Antibody side-chain swaps against ribonuclease VapC

The target is ribonuclease VapC from candidate division MSBL1, with this sequence: MVLVDTTFIIDVMKRVPEAIDKAEELERSSEETRIPTPVIFELCEGIERSDHPIEKWEKVMRVLASFLEAPLNSKHAREAGRKSGRLIREGKALDPINVLIGGMATAEGEFLVTRDGDFERIPGVKVEGY

The starting antibody Fv, its heavy and light chains each numbered sequentially, is: VH: QVQLQQSGADLVRPGASVKLSCTASGFEVINFPIHWVKQRPEQGLEWIGRIEIKSGSIKYAPKFQDKATLTADTSSNTAYLQLSSLTSEDTAVYYCGRGPYIDSWGQGTTLTVSS VL: DIVMTQSQKLMSTSVGDRVSITCKASQIIDEVVAWYQQKPGQSPKPLIYLASERQTGVPDRFTGSGSGTDFTLTINNVQSDDLADYFCLQYYSYPYTFGAGTKLELK

A model of the two together, with the target as the first chain:
Amino acid sequence: MVLVDTTFIIDVMKRVPEAIDKAEELERSSEETRIPTPVIFELCEGIERSDHPIEKWEKVMRVLASFLEAPLNSKHAREAGRKSGRLIREGKALDPINVLIGGMATAEGEFLVTRDGDFERIPGVKVEGY
Amino acid sequence: QVQLQQSGADLVRPGASVKLSCTASGFEVINFPIHWVKQRPEQGLEWIGRIEIKSGSIKYAPKFQDKATLTADTSSNTAYLQLSSLTSEDTAVYYCGRGPYIDSWGQGTTLTVSS
Amino acid sequence: DIVMTQSQKLMSTSVGDRVSITCKASQIIDEVVAWYQQKPGQSPKPLIYLASERQTGVPDRFTGSGSGTDFTLTINNVQSDDLADYFCLQYYSYPYTFGAGTKLELK
Repeated sequence: MVLVDTTFIIDVMKRVPEAIDKAEELERSSEETRIPTPVIFELCEGIERSDHPIEKWEKVMRVLASFLEAPLNSKHAREAGRKSGRLIREGKALDPINVLIGGMATAEGEFLVTRDGDFERIPGVKVEGY
Repeated sequence: QVQLQQSGADLVRPGASVKLSCTASGFEVINFPIHWVKQRPEQGLEWIGRIEIKSGSIKYAPKFQDKATLTADTSSNTAYLQLSSLTSEDTAVYYCGRGPYIDSWGQGTTLTVSS
Repeated sequence: DIVMTQSQKLMSTSVGDRVSITCKASQIIDEVVAWYQQKPGQSPKPLIYLASERQTGVPDRFTGSGSGTDFTLTINNVQSDDLADYFCLQYYSYPYTFGAGTKLELK
């Protein structure tokens, strides 16, 4: 299984060539690709803050239909909470949603497809760029 | 911390070949596309191409397709740009960078082609 | 190849001013544009991606706008540290192409 983050989904919607090439590669692979539910949170938040939420929602729903979801659970939250607490103590606090996504990837031992460099700062997260 | 460390300045003769290196720290080159960019004062920035090791995908700008060869060595975490049949037009600063838009850049390598 | 045109090669300004640097694409490229700052002897530094999204660590006084063919980098409250060359990049299609750059200097 491979997890994808918000930056990858946005780049696919914007038809960034590197993101499209990565999406085609993932589609050809035997690995299942899933969207963490905290990513769904970020996408919905971004749509409702936008100028044209109804139109953007339709576009996002079409992209989401191409992927299965990975639900956030208690195991993921405990892993993310430990990582977030350590980062805060070290003066390296990151966006809590990113730490939740990183905690999911770590807890499941899965790669996270992203262009957001902050994930490389989360201990144990395996990042696959595009 | 993401860093790209490039090889030092080089002075080469016309007709030769050169291989420039770009060593990553803070990430594995197998997991990210590596881009190469040429900079000359009068021509500005020119995208040479990019290599994605995991997929084996290599893209070149048409202008560089017969000039440049992109390779990498995962064991040393290093990407390479090889330039062949060097001319004075190849005198430039060469950057490596990490995609999808180039958000992390090496410090650059100055190549001088002189007879 | 998509040509990215920065019509102003040199712009003179004063500390505290607002400056707009423009970039025009030779075809529609949606929002797939990045902006870079480059100081003498340094590698380019990313400022903006997807036309309007600020790279982490870039001050709020840098903003990007535009869609389609016309793109603008705006620097509010210009500071002496903002003296640099500014380049746009389209990464909408291969090959990626840069604008020729706009040099910002103080009066």

All structures and binding changes described here are a computational model's predictions, not experimental observations.

1. What happens with tyrosine in place of heavy Asn31, in CDR-H1? Prediction: the swap stabilizes the complex. Asparagine offers a backbone-to-backbone hydrogen bond to the target's Gly129. Tyrosine keeps that bond and also rests against Phe111, in a target loop. The added aromatic packing probably outweighs the contact that neighboring heavy Phe32 loses with the target's Glu120. This candidate becomes the parent, the design on which further swaps are made.

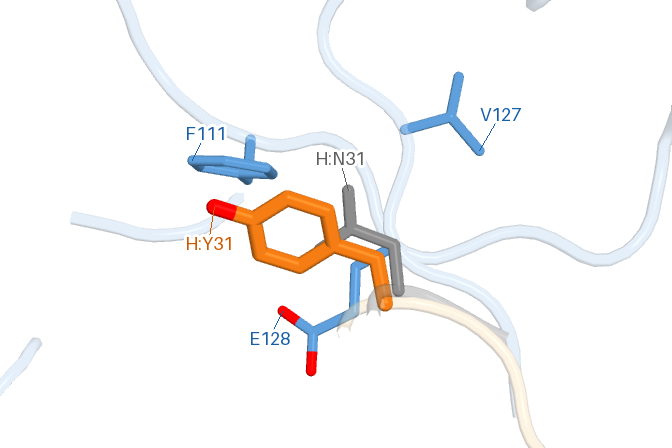
Tyrosine in place of heavy Asn31 near the target's Phe111, Val127 and Glu128, with the old side chain gray, the new one orange and target residues blue. Each close-up shows one of several predicted models, with close polar atoms joined by dashes; the discussion ignores those that don't recur across predictions.

2. How does histidine fare in place of heavy Arg50, in CDR-H2? Prediction: this candidate is less likely to bind than the parent. Arginine forms salt bridges with Glu18 and Asp21 on a target helix. Histidine still touches Glu18 and hydrogen bonds to it, but both bridges disappear. Being shorter and mostly uncharged, it seems a poorer match for this acidic pair, and the parent stays.

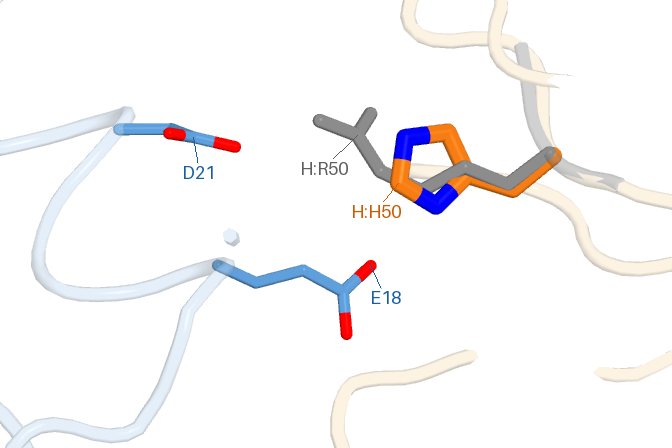
Histidine in place of heavy Arg50, with the target's Glu18 and Asp21.

3. What about lysine in place of heavy Pro100, in CDR-H3? Prediction: the complex is greatly destabilized. Proline nestles against the target's Glu18, Arg115 and Tyr130. With lysine, the model cannot place the antibody reliably, so there are no new contacts to interpret. A long, flexible chain may not fit where the compact ring sat, or the loop may depend on proline's stiffness. Proline is kept.

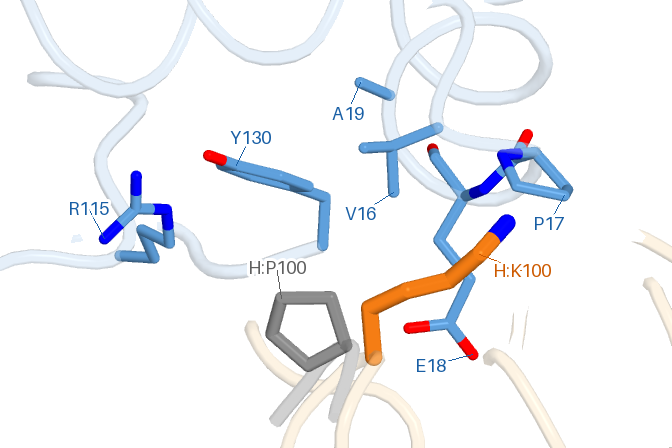
Lysine in place of heavy Pro100, overlaid on the parent's pose near the target's Glu18, Arg115 and Tyr130.

4. Back in CDR-H1, what does serine do in place of heavy Tyr31? Prediction: by the model, binding becomes far less likely. Serine preserves the backbone bond to the target's Gly129 and adds a hydrogen bond to the backbone of target Val127, but no longer packs against Phe111. Heavy Phe32 and Pro33 pick up contacts, while light Tyr49 leaves the target's Arg115 and light Tyr94 loses its bond to target Asp21. An extra hydrogen bond apparently cannot repay the lost packing and these wider shifts, so Tyr31 remains.

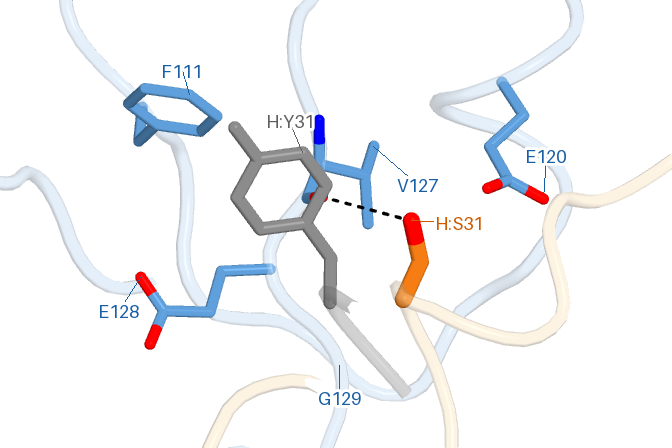
Serine in place of heavy Tyr31, with the target's Phe111, Val127 and Gly129.

5. What follows from leucine in place of light Val32, in CDR-L1? Prediction: the candidate is more likely to bind. Valine only grazes the target's Lys14 and Val16, whereas leucine packs against Val16. Its extra carbon plausibly closes a gap between nonpolar surfaces. Heavy Phe32 also regains its contact with the target's Glu120. This candidate is the new parent.

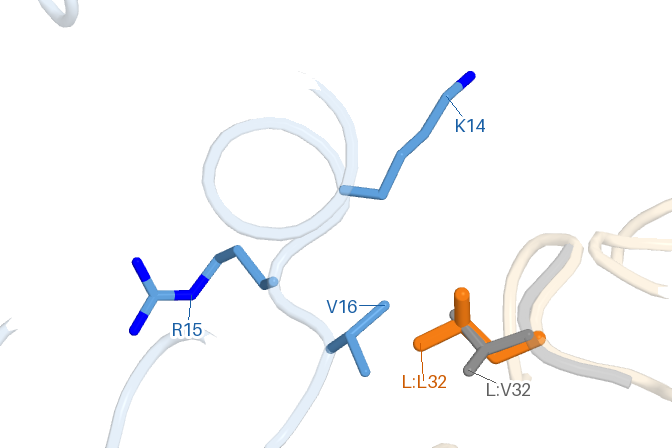
Leucine in place of light Val32, beside the target's Lys14, Arg15 and Val16.

6. What is the effect of isoleucine in place of light Leu50, in CDR-L2? Prediction: it destabilizes the complex. Both side chains lie against the target's Lys14, but with isoleucine, light Glu31 stops packing against that lysine. Isoleucine branches closer to the backbone than leucine does, which may alter how Lys14 is cradled even though the size is the same. The parent is unchanged.

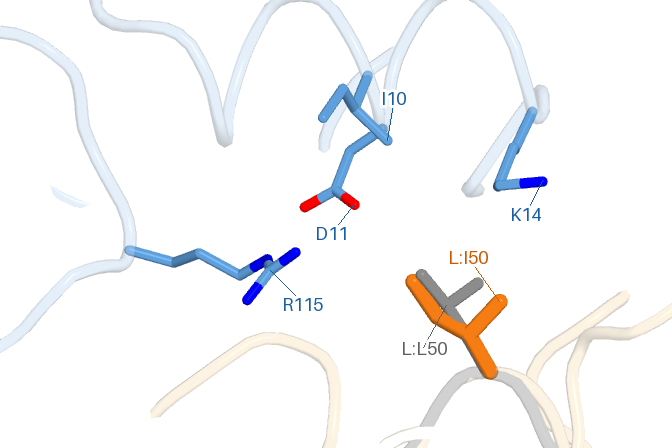
Isoleucine in place of light Leu50, with the target's Asp11, Lys14 and Arg115.

7. And valine in place of the same light Leu50? Prediction: this candidate is much less likely to bind than the parent. Valine also touches the target's Lys14, and light Glu31 again loses its packing there. Farther away, heavy Phe32 parts from target Glu120 and light Tyr96 loses a hydrogen bond to target Glu18. Valine shares isoleucine's early branch and is smaller, so the two results suggest that both shape and bulk matter. Leucine stays.

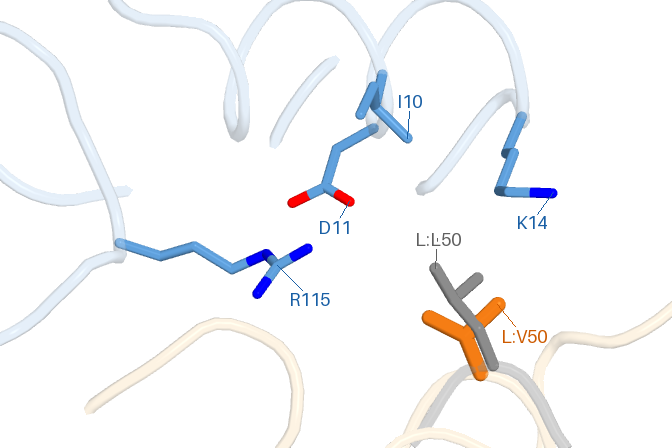
Valine in place of light Leu50, with the target's Asp11, Lys14 and Arg115.

8. What comes of arginine in place of heavy Glu52, in CDR-H2, together with arginine in place of heavy Gly99, in CDR-H3? Prediction: the pair stabilizes the complex. Glu52 bridges to the target's Lys22 but sits near its similarly charged Glu25 and Glu128. Arg52 instead forms a salt bridge with target Glu18, hydrogen bonds to that residue's backbone, and packs against Tyr130 and Lys22, despite sharing the lysine's charge. Gly99 hardly reaches Glu18, while Arg99 lies against Tyr130. Elsewhere, heavy Ser55 gains a hydrogen bond to target Glu25, and heavy Ile102 and light Tyr49 make new contacts with target Arg115. Heavy His35 and Pro100 lose contacts with Glu18, and heavy Lys54 stops packing against Glu128. Long, positive side chains plausibly suit this largely acidic surface, though neither swap can be credited alone. Both pass into the new parent.

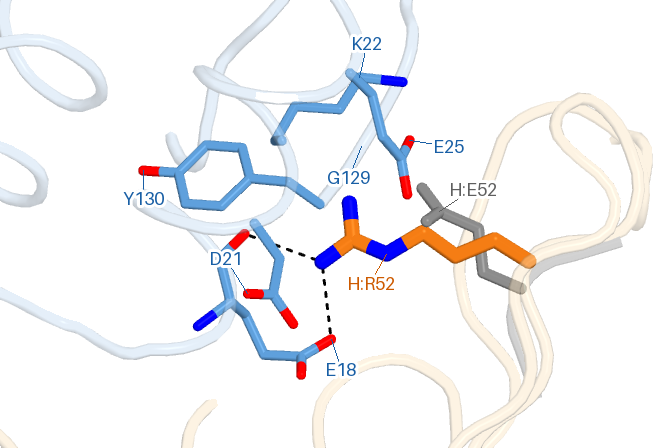
Arginine in place of heavy Glu52, with the target's Glu18, Lys22, Glu25 and Tyr130.

9. How does the complex respond to tyrosine in place of heavy Arg98, in CDR-H3? Prediction: it is strongly destabilized. Arginine's salt bridge to Glu120, on a target helix, gives way to a hydrogen bond. Heavy Arg99 takes up a bridge to Glu120 but leaves the target's Tyr130, and heavy Phe32 and Ile102 lose packing as heavy Pro100 gains some. The loop seems to rearrange at a cost, suggesting that the charge is best supplied from position 98. Arg98 is retained.

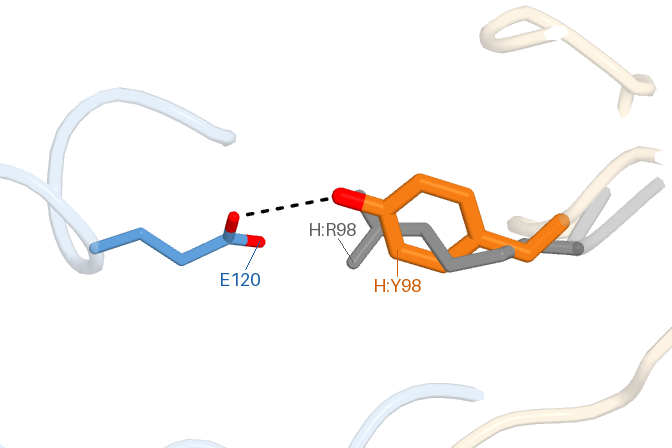
Tyrosine in place of heavy Arg98, beside the target's Glu120.

10. What changes with arginine in place of heavy Tyr31? Prediction: the complex is about as stable as before. Arginine keeps the packing against target Phe111 and the backbone bond to Gly129, and it forms a salt bridge with Glu128, which tyrosine packs against in this parent. Heavy Phe32 loses contact with target Glu120. Considering asparagine and serine too, the useful feature appears to be enough length to reach Phe111, with or without a ring. The parent keeps tyrosine.

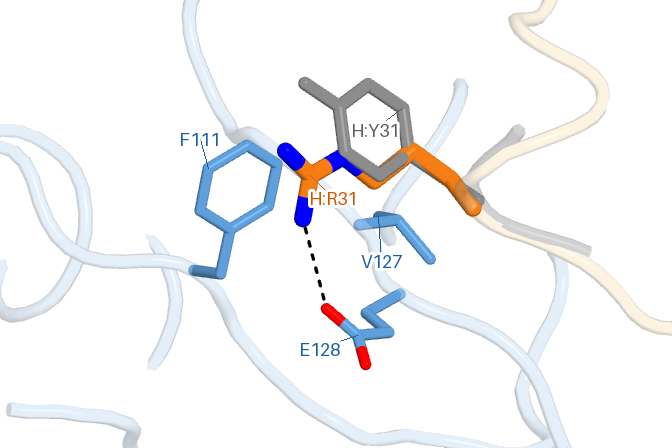
Arginine in place of heavy Tyr31, with the target's Phe111, Val127 and Glu128.

11. Where does arginine in place of heavy Lys54, in CDR-H2, leave the design? Prediction: it is about as likely to bind as the parent. Either residue bridges to the target's Glu128. Arginine also comes near the positive target Lys22, while heavy Arg52 moves away from that lysine and loses its packing on Tyr130. With the salt bridge intact, these shifts seem to matter little overall, and Lys54 stays.

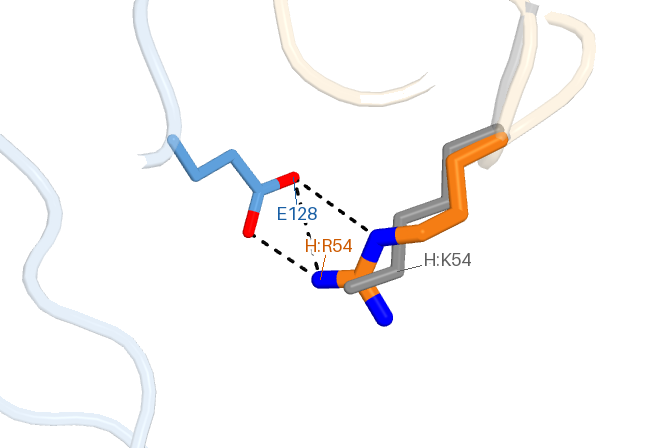
Arginine in place of heavy Lys54, beside the target's Glu128.

12. One position along, what of threonine in place of heavy Ser55? Prediction: stability is essentially unchanged. Both residues carry a hydroxyl, and both touch and hydrogen bond to the target's Glu25. The added methyl brings no new partner, and light Tyr96 loses its bond to target Glu18 with little apparent effect. Serine is kept.

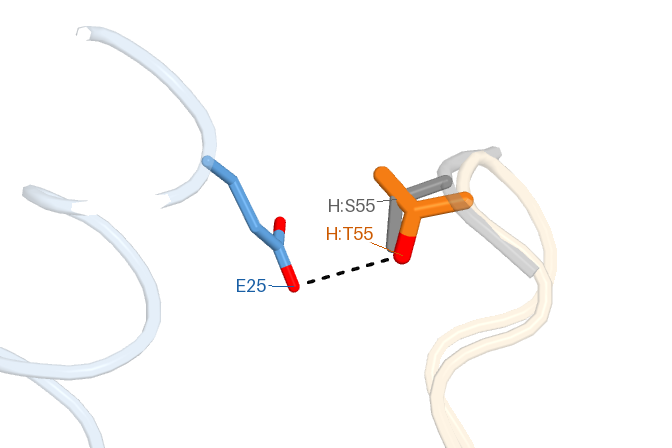
Threonine in place of heavy Ser55, beside the target's Glu25.

13. In CDR-L3, what results from lysine in place of light Ser93 along with arginine in place of light Tyr94? Prediction: binding is neither clearly more nor less likely. Position 93 only brushes the target's Pro17 with either residue. Tyr94 packs against target Pro17 and Glu18 and hydrogen bonds to Glu18 and Asp21. Arg94 exchanges all this for salt bridges to the same acids, and light Tyr96 gains packing on Glu18. Charge pairing may offset the lost ring contacts, although the swaps are not tested separately. Neither is carried forward.

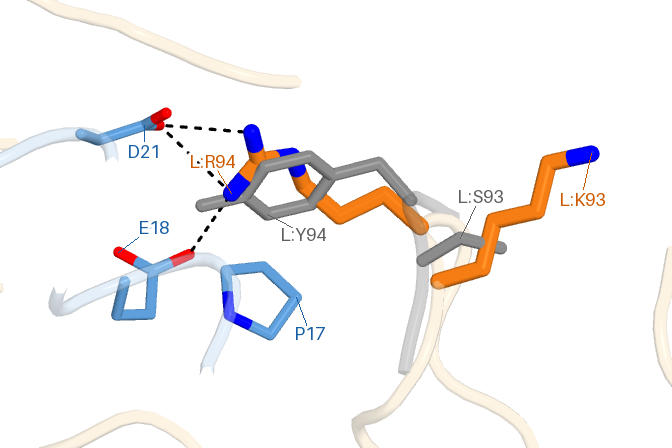
Lysine in place of light Ser93 and arginine in place of light Tyr94, with the target's Pro17, Glu18 and Asp21.

14. How does isoleucine do in place of light Tyr94? Prediction: the swap sharply destabilizes the complex. Tyrosine's packing and hydrogen bonds vanish, and isoleucine makes no lasting contact with the target. Heavy Lys59 gains a bridge to target Asp21, and heavy Arg99 trades target Tyr130 for a bridge to Glu120, evidently without making up the loss. Tyrosine and arginine both reach the acidic pair with a polar tip, which isoleucine lacks. Tyr94 remains.

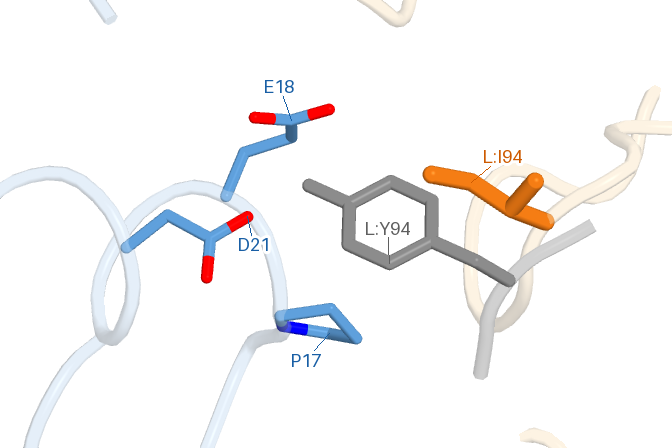
Isoleucine in place of light Tyr94, with the target's Pro17, Glu18 and Asp21.

15. What happens with lysine in place of heavy Arg50? Prediction: the likelihood of binding stays about level. Lysine reproduces arginine's packing on target Glu18 and its salt bridges to Glu18 and Asp21, although heavy Ser55 loses its bond to target Glu25 and light Tyr94 its packing on Glu18. Set beside histidine, this suggests that a positive charge on a long side chain is what counts here. The parent stands.

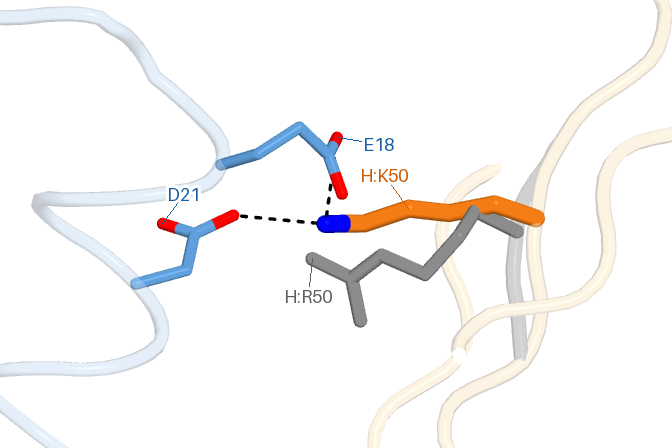
Lysine in place of heavy Arg50, with the target's Glu18 and Asp21.

The best design overall is candidate 8, which carries heavy Tyr31, Arg52 and Arg99 and light Leu32. Its interface is modelled with confidence, and it is predicted to be far more likely to bind than the starting antibody. Its sequence is: VH: QVQLQQSGADLVRPGASVKLSCTASGFEVIYFPIHWVKQRPEQGLEWIGRIRIKSGSIKYAPKFQDKATLTADTSSNTAYLQLSSLTSEDTAVYYCGRRPYIDSWGQGTTLTVSS VL: DIVMTQSQKLMSTSVGDRVSITCKASQIIDELVAWYQQKPGQSPKPLIYLASERQTGVPDRFTGSGSGTDFTLTINNVQSDDLADYFCLQYYSYPYTFGAGTKLELK

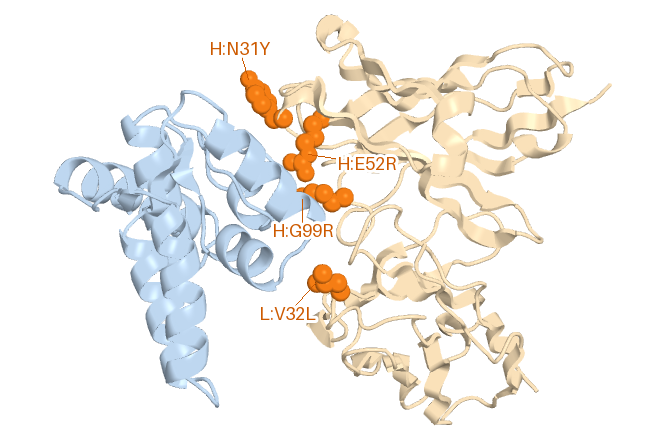
The final complex, with the target pale blue, the antibody pale orange and the side chains that differ from the start as orange spheres.

Against this target, the predictions favor positive and polar side chains facing the acidic residues. The target's Glu18 and Asp21 suit arginine or lysine at heavy 50 and a long, polar-tipped residue such as tyrosine at light 94. Target Glu120 pairs with heavy Arg98, Glu128 with lysine or arginine at heavy 54, and Glu25 with serine or threonine at heavy 55. Arginines at heavy 52 and 99 are favored as a pair, both lying against target Tyr130.

Around these, the predictions favor close packing: tyrosine or arginine at heavy 31 to reach target Phe111, leucine at light 32 against target Val16, leucine at light 50 against target Lys14, and proline kept at heavy 100. They argue against short side chains at heavy 31, branching near the backbone at light 50, lysine at heavy 100, isoleucine at light 94, and trading the salt bridges of heavy 50 or 98 for hydrogen bonds.